# Fitting a Small Helical Binder to a Mixed Surface on a Dabb Family Protein

The target is a Dabb family protein from Actinomycetes. The site is awkward because it offers no single kind of chemistry. Acidic D67 sits near polar S70 and Q73 on a helical stretch that also carries R71 and small A74. Further along come P76, H78, Q79 and T82, then basic R86, with aromatic W91 on a neighboring strand. A binder has to match charge in some places and bury greasy surface in others, often only a few residues apart.

Target sequence: MSIRHIVLFKFRSGVTWADPRVAEAARMSKSHGQHIDEIQEWWAGPDVYRRDNSYDFAVMGLFADHDALSRYQAHPHHQKGTVLWRELATWIVLDLDEERARQETS

The binder is a 63-residue minibinder. Its first helix faces D67, S70, R71, Q73 and A74 of the target, a loop around positions 35 to 38 reaches A74 and Q79, and its third helix and tail cover Q79, T82, R86 and W91.

Starting binder sequence: GPTPAQLMRMGKAALRNGDRARLREVFRLMLEAGNFDFVRKLPPDSEADVDKFIDLFRDIANS

Computed backbone of the complex, before any changes:
């Protein structure tokens, strides 16, 4: 079962894109796809619509299974990203079954 | 010894169960494994360090 991994980040009070720490955290997150072999597809970017309830930044990845996701979480490059983000943002996470989300018929 | 992925799974299970003793064991194993830079800055023996490990590990496991 392939896992579509989605994380939405919300900046803490007083934190903005002008903060160089945010630029570094975002750069780190964007580069995960180039450093972590378990990642099959990777997207990262800021919100551009800016609703009242919008989050600020998102990452999205595709993983072959639960074991691949665990290897990604244990990877030093991922750990460094989390260490940077935890000072700057809170986040919510969703992991869905990619095949069921595509709604396939046999 | 356990692989880094196995240590992540062990820690996630301990977190779900509220098993502090098991989380302390995972912390020690992660220090020994050397793949977990975030734990190397934490002294292994204090109660406060276990709390810091748990908070940081939760963030890693949920991201």
């Amino acid at each position: 079962m392939s896992i579509r991994h989605i994380v939405l980040f919300k900046f803490r009070s007083g934190v903005t894109w002008a903060d160089p720490r945010v630029a570094e955290a975002a750069r780190m997150s964007k580069s995960h796809g180039q450093h972590i072999d378990e990642i099959q597809e990777w997207w990262a970017g800021p919100d551009v619509y800016r609703r009242d309830n919008s989050y600020d930044f998102a990452v999205m990845g595709l993983f072959a299974d639960h074991d691949a996701l665990s290897r990604y979480q244990a990877h030093p490059h991922h750990q460094k990203g989390t260490v940077l983000w935890r000072e700057l943002a809170t986040w919510i996470v969703l992991d869905l079954d990619e095949e069921r989300a595509r709604q396939e018929t046999s | 010894g356990p692989t880094p992925a196995q240590l992540m799974r062990m820690g996630k299970a301990a977190l779900r169960n509220g098993d502090r003793a098991r989380l302390r064991e995972v912390f020690r194993l992660m220090l020994e494994a050397g793949n977990f830079d975030f734990v190397r800055k934490l002294p292994p023996d204090s109660e406060a360090d276990v709390d810091k490990f748990i908070d940081l590990f939760r963030d890693i496991a949920n991201s």

Nothing here was measured: the structures and the changes in binding alike are computed predictions. Each round changes the parent sequence, meaning the best design so far.

## Round 1: positions 9, 12 and 61

The changes were R to Y at position 9, K to L at position 12 and A to Q at position 61. Together they brought a large predicted loss, and the parent sequence stayed as it was. In the parent, the binder's R9 formed a salt bridge with the target's D67, K12 hydrogen-bonded to S70 and Q73, and the backbone of A61 hydrogen-bonded to Q73. For the triple variant, the model found no binding arrangement it could trust. Two positive charges left the first helix at once, which probably hurt beside an acidic residue, but the three changes cannot be separated.

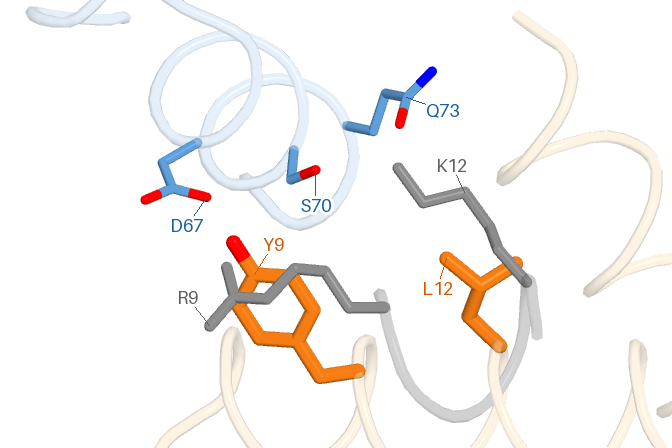
Binder changes R to Y at position 9 and K to L at position 12, near target residues D67, S70 and Q73 (old side chains gray, new ones orange, target blue). In every panel, a dashed line is a polar contact in that particular model; some don't hold up in repeat predictions, and the text doesn't count them.

## Round 2: positions 9, 38 and 59

This round combined R to Y at position 9, F to Y at position 38 and D to W at position 59. The variant is expected to be a much weaker binder, so the parent was kept. Y9 still hydrogen-bonded to the target's D67 and to the backbone of H66, but it could not replace the charge of R9. At the other end, W59 rested on R86 and W91 as D59 had, without the salt bridge to R86. Y38 kept the contact with Q79. Losing two charge pairs is a likely contributor, though the round does not show which change mattered most.

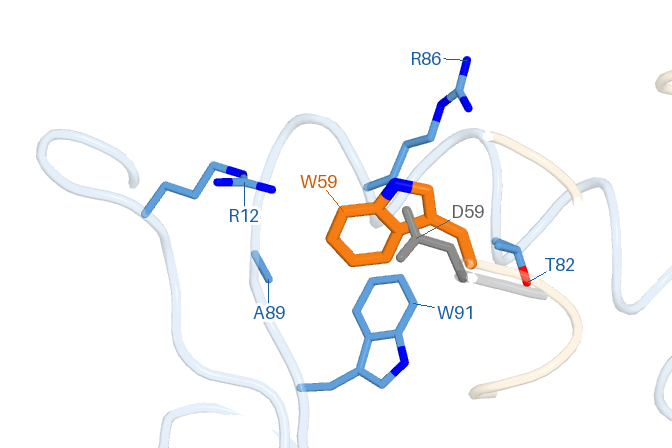
Binder change D to W at position 59, beside target residues R86 and W91.

## Round 3: positions 8, 55 and 56

Here M became L at position 8, D became E at position 55 and L became Q at position 56. Predicted affinity decreased sharply, and the parent sequence went forward unchanged. L8 touched the target's S70 and Q73, where M8 had touched Q73 and A74. Q56 still lay against R86, and E55 stayed at the edge of the same residue. Elsewhere, the binder's K12 lost its hydrogen bond to S70 and F38 lost its contact with Q79. These are modest shifts for so large a drop, and the contacts do not show which change was responsible.

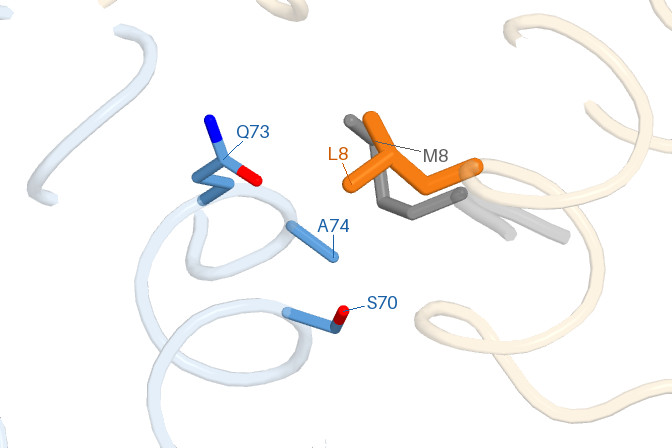
Binder change M to L at position 8, near target residues S70, Q73 and A74.

## Round 4: position 59

A single change, D to L at position 59, is predicted to make a weaker binder, a plain loss rather than a collapse. The parent stayed in place. L59 still lay against the target's R86 and W91, but D59's salt bridge with R86 was gone. Since the change stood alone, the inference is fairly clean: next to a positively charged arginine, a greasy side chain does not make up for a lost negative charge.

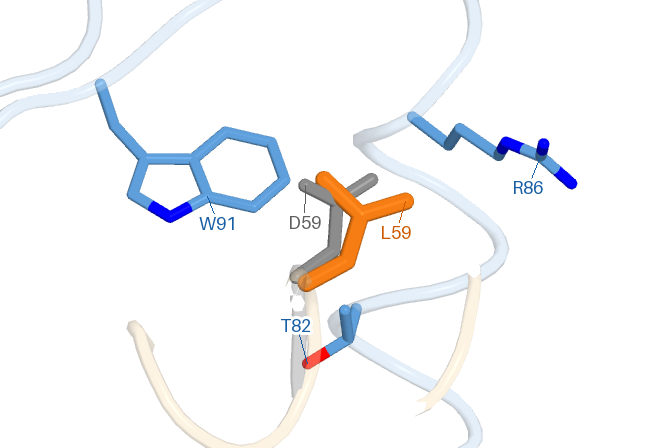
Binder change D to L at position 59, near target residues T82, R86 and W91.

## Round 5: position 60

I to R at position 60 was tried alone, and the model expects far weaker binding. The parent was retained. I60, on the third helix, had nestled against the target's Q79 and T82. With R there, no dependable binding arrangement emerged. A likely reason is that a long, charged side chain is a poor substitute for a compact greasy one in a packed spot.

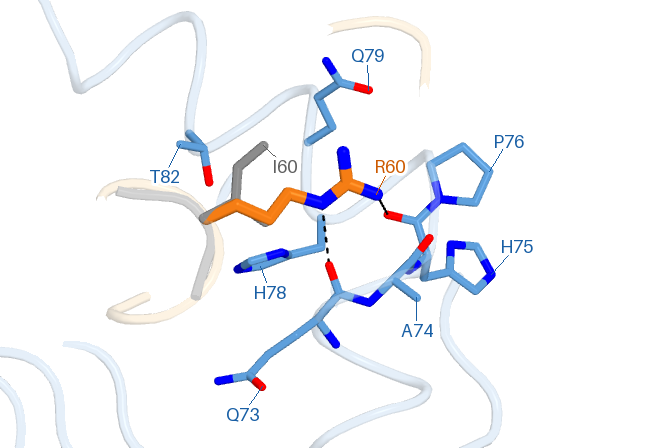
Binder change I to R at position 60, near target residues Q79 and T82.

## Round 6: position 55

The change was D to E at position 55, and predicted affinity was essentially unchanged. It was not carried forward. Both D55 and E55 sat at the fringe of the interface, only grazing the target's R86. The two side chains share a negative charge and differ slightly in length, so a small effect is unsurprising at such a marginal contact. The binder's D59 lost its packing against R86 in this model, with no clear cost.

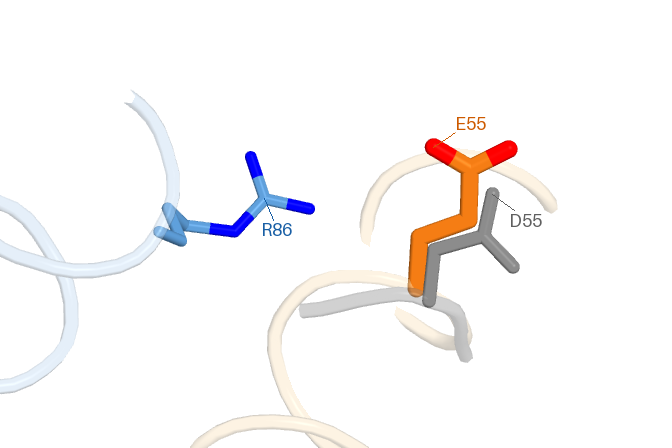
Binder change D to E at position 55, near target residue R86.

## Round 7: positions 4, 5 and 9

Three changes came together on the first helix: P to I at position 4, A to L at position 5 and R to K at position 9. The result was a predicted gain, and all three entered the new parent sequence. L5 lay against the target's D67 and R71, where the smaller A5 had touched S70 and R71. K9 kept the salt bridge to D67, and I4, like P4, only brushed A74. The larger greasy side chain at position 5 may have helped, but no variant separates it from its companions.

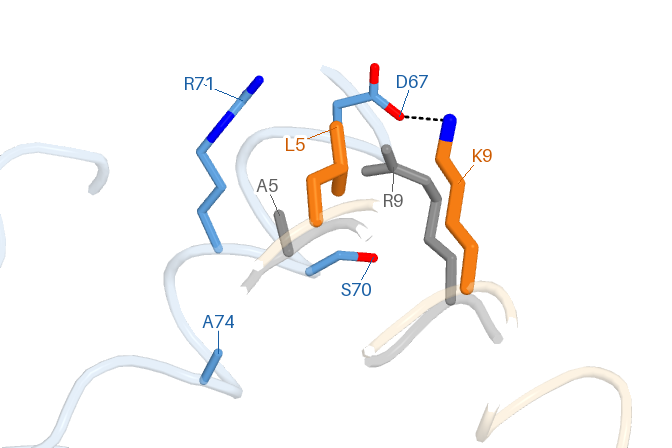
Binder changes A to L at position 5 and R to K at position 9, near target residues D67, S70 and R71.

## Round 8: positions 5, 36 and 61

The changes were L to K at position 5, F to V at position 36 and A to L at position 61. This variant is much less likely to bind, by the model, and the parent stood. L5 had packed against the target's D67 and R71, F36 against A74, and the backbone of A61 had hydrogen-bonded to Q73. The variant gave no reliable pose in which to look for replacements. K5 would bring a positive charge close to R71, a plausible problem, but V36 and L61 could be equally to blame.

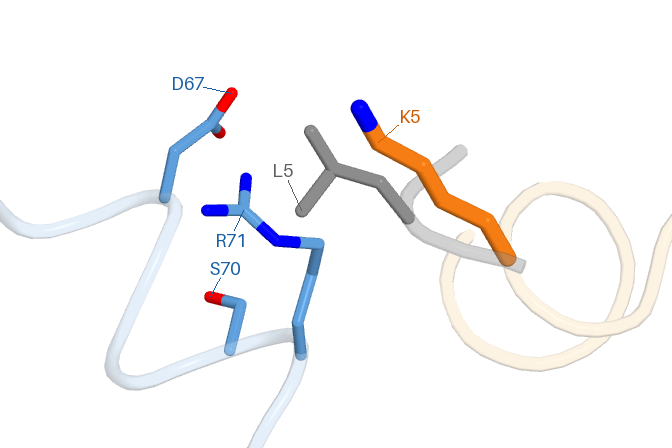
Binder change L to K at position 5, near target residues D67, S70 and R71.

## Round 9: position 8

M to K at position 8 was tested on its own, with a large predicted loss. The parent sequence was kept. M8 had sat against the target's Q73 and A74 in the middle of the first helix's contact surface. Once K replaced it, the modelled complex had no trustworthy placement. The probable cause is a charge put where a flexible, greasy side chain had been packed.

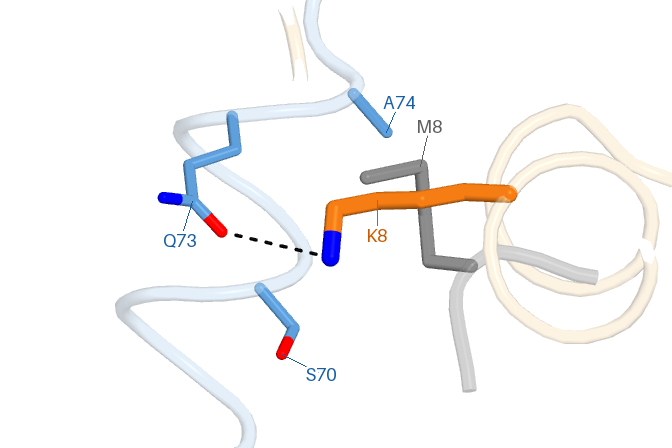
Binder change M to K at position 8, near target residues S70, Q73 and A74.

## Round 10: position 12

K to R at position 12 alone is expected to give a weaker binder, so K12 stayed. K12 had hydrogen-bonded to both S70 and Q73 of the target, while R12 kept only the bond to S70. M8 also lost its contact with Q73, and the backbone of D37 lost its hydrogen bond to Q79. F36 and F38 picked up contacts with Q79 and V83, evidently not enough to compensate. The positive charge was preserved, so the bulkier shape of arginine may be what fits less well.

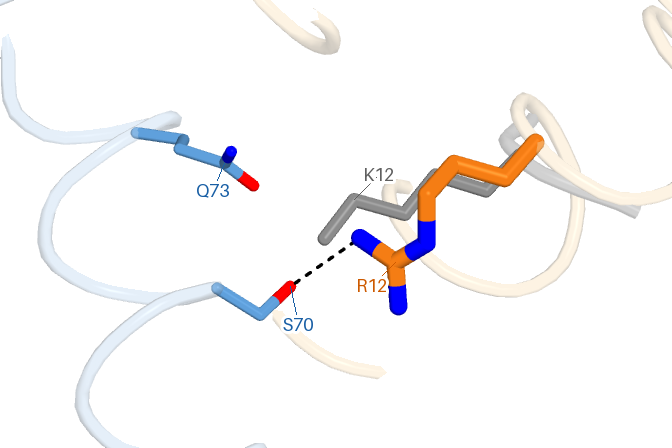
Binder change K to R at position 12, near target residues S70 and Q73.

## Round 11: positions 8, 9 and 55

This round paired M to E at position 8 with K to R at position 9 and D to Y at position 55. Predicted affinity fell heavily, and the parent sequence was left alone. M8 had packed on the target's Q73 and A74, K9 had bridged to D67, and D55 had only grazed R86. No credible pose replaced those contacts. E8 would put a negative charge where a greasy side chain had been, a reasonable suspect, though not one this round isolates.

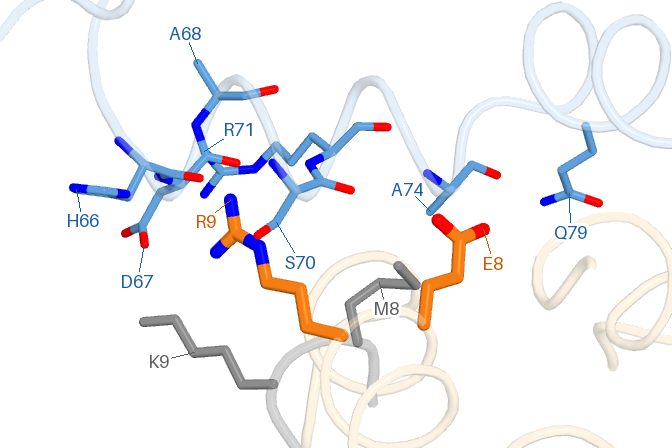
Binder changes M to E at position 8 and K to R at position 9, with the variant laid onto the earlier design's pose, near target residues D67, S70 and A74.

## Round 12: position 38

The lone change was F to Q at position 38, and the variant is predicted to bind far more weakly. The parent was unchanged. In the parent's model F38, on the loop, made only a slight contact with the target's Q79, yet with Q38 the model lost any convincing arrangement. Q gives up the aromatic, greasy character of F, which may matter here, but so light a contact does not fully explain so large a loss.

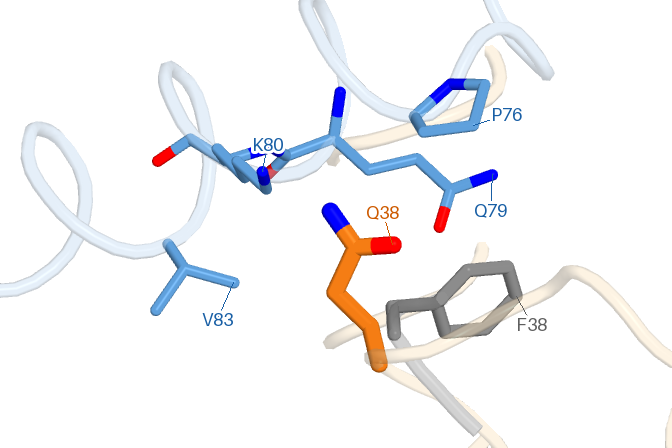
Binder change F to Q at position 38, with the variant laid onto the earlier design's pose, near target residues Q79, K80 and V83.

## Round 13: position 43

P to S at position 43 brought a predicted gain, and S43 joined the parent sequence. Neither P43 nor S43 makes a steady contact with the target. What changed was elsewhere on the binder: the side chain of N35 now hydrogen-bonded to the backbone of the target's A74, N35 also packed against P76, and its backbone hydrogen-bonded to Q79. Swapping rigid proline for serine may have let the loop settle differently, but the contacts do not show how.

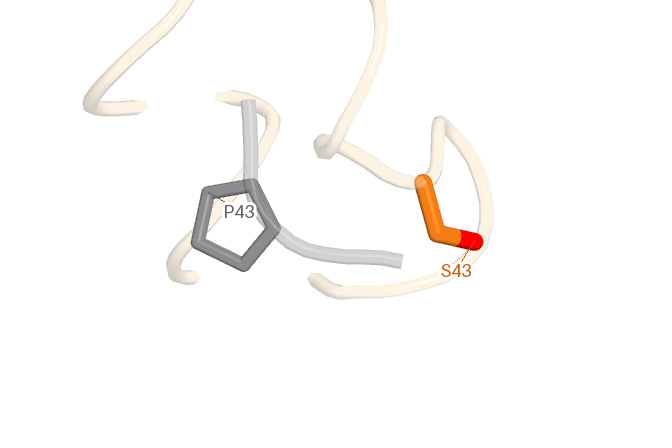
Binder change P to S at position 43, with the old binder laid onto the new pose and no target residue close enough to be drawn.

## Round 14: positions 35, 55 and 56

The changes were N to D at position 35, D to E at position 55 and L to F at position 56. Together they are expected to make a weaker binder, and the parent held. D35 lost the hydrogen bonds N35 had made and only skimmed the target's P76 and Q79. F56 reached more of the target than L56, touching T82 and V83 as well as R86. M8 let go of Q73, and the backbone of D37 let go of Q79. The extra greasy contact did not offset the losses, with those at N35 a likely part of the cost.

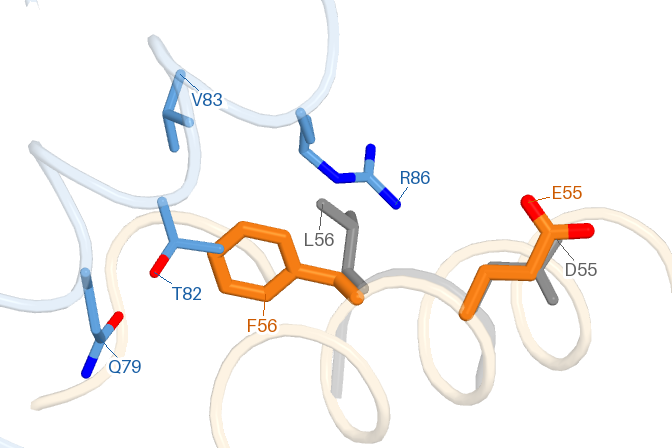
Binder changes L to F at position 56 and D to E at position 55, near target residues T82, V83 and R86.

## Round 15: positions 55, 60 and 61

Here D became E at position 55, I became Y at position 60 and A became P at position 61. The model predicts a large loss, and none of the three was adopted. I60 had packed on the target's Q79 and T82, and the backbone of A61 had hydrogen-bonded to Q73. The variant yielded no dependable pose. P61 is a strong suspect, because proline lacks the backbone hydrogen that other residues can donate and often disturbs helices, but the bulkier Y60 changed at the same time.

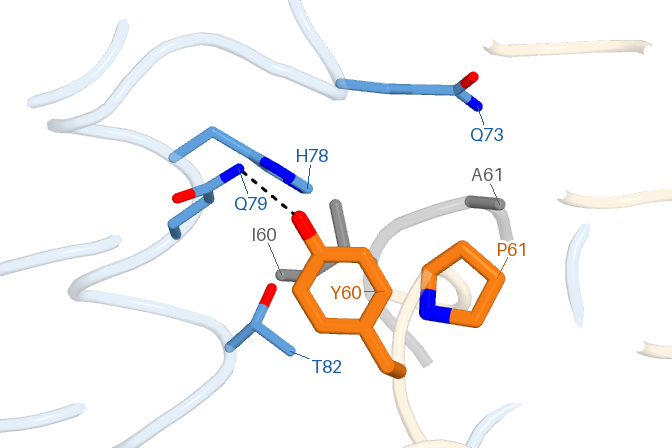
Binder changes I to Y at position 60 and A to P at position 61, near target residues Q73, Q79 and T82.

## Round 16: position 12

K to T at position 12, tried alone, sharply reduced predicted affinity, and K12 remained in the parent. K12's hydrogen bonds to the target's S70 and Q73 disappeared, and T12 made no steady contact at all. The likely reason is simple: threonine is short and uncharged, so it does not reach what lysine reached.

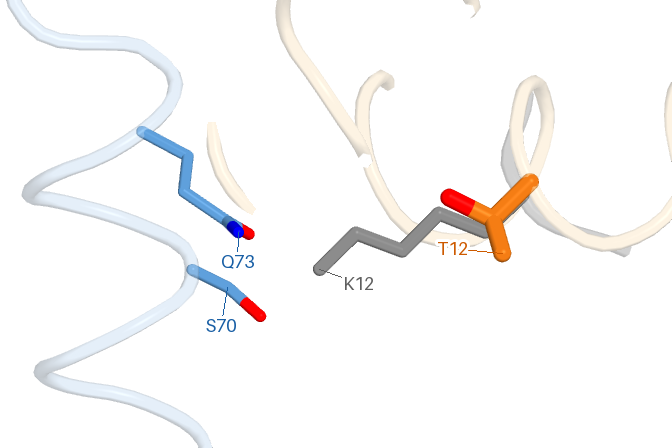
Binder change K to T at position 12, near target residues S70 and Q73.

## Round 17: position 37

With D to F at position 37 as its only change, the variant is less likely to bind, by the model. D37 was retained. The backbone hydrogen bond from position 37 to the target's Q79 survived, as it does not depend on the side chain. The neighborhood shifted, though: N35 lost its hydrogen bond to A74 and its contact with P76, and M8 lost Q73. New contacts from I4 to A74 and from F38 to K80 and V83 did not make up the difference. A large aromatic group may simply crowd this loop.

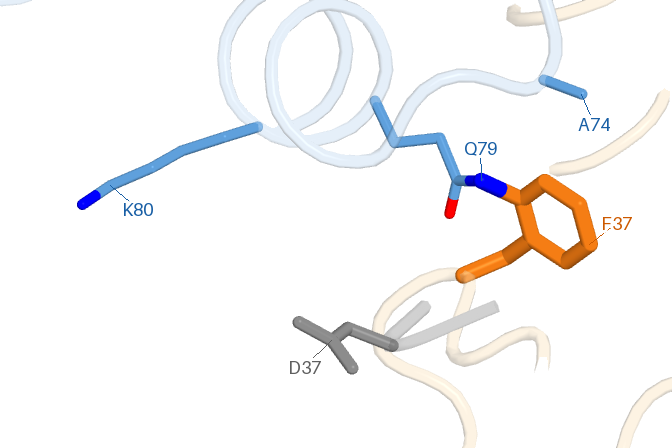
Binder change D to F at position 37, near target residues A74, Q79 and K80.

## Round 18: positions 5, 38 and 59

The changes were L to F at position 5, F to L at position 38 and D to E at position 59. The combination is expected to be a far weaker binder, and the parent sequence stood. L5 had packed on the target's D67 and R71, F38 on Q79, and D59 had paired with R86 while resting against W91. The model offered no reliable replacement pose. E59 keeps the negative charge, so charge alone does not account for the result, and the blame cannot be divided among the three.

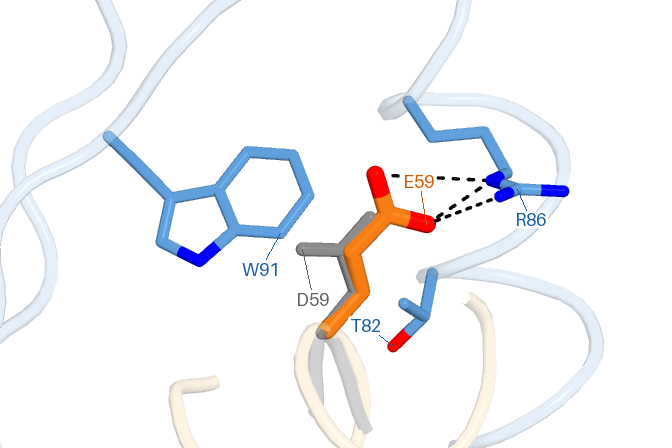
Binder change D to E at position 59, near target residues T82, R86 and W91.

## The best design

The best design is the parent that emerged from round 13. It carries I4, L5, K9 and S43, and it is predicted to be a far stronger binder than the starting sequence.

Final binder sequence: GPTILQLMKMGKAALRNGDRARLREVFRLMLEAGNFDFVRKLSPDSEADVDKFIDLFRDIANS

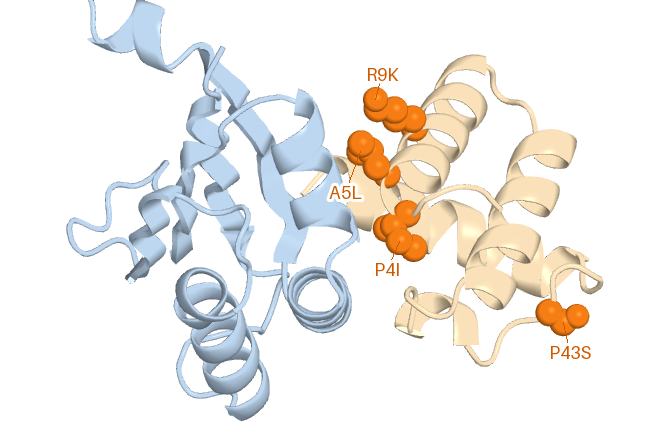
The whole final complex, with the target in pale blue, the binder in pale orange and the side chains that differ from the start as orange spheres.

## What this target wants from a binder

On the first helix, the predictions favor a positive charge at position 9 facing the target's D67. Both K and R form that salt bridge, while both variants with Y fared badly, always alongside other changes. Position 12 favors lysine in particular: R was worse and T much worse when tried alone, and only K reached both S70 and Q73. Position 8 favors an uncharged, greasy side chain against Q73 and A74. K failed there by itself, and M remains the best choice seen, although L was tested only in company. Leucine at position 5 was part of a gain, while K and F appeared only in losing combinations.

On the loop, position 38 favors phenylalanine, since Q alone was costly. N35 is worth preserving for its contacts with A74, P76 and Q79, and a bulky F at position 37 is best avoided. The gain from S43 suggests that residues away from the interface deserve attention too.

On the third helix, the predictions favor a compact greasy residue at position 60 against Q79 and T82, and aspartate at position 59 facing R86 and W91. Replacing D59 with L cost affinity in isolation; E remains unresolved because it was tested only in a group. Position 61 contributes through its backbone, and Q, L and P all appeared in failed combinations, so small A is the cautious choice. Position 55 tolerates D or E. The broad lesson is to match charge at D67 and R86, keep the surface between them well packed, and avoid putting charges into the greasy positions.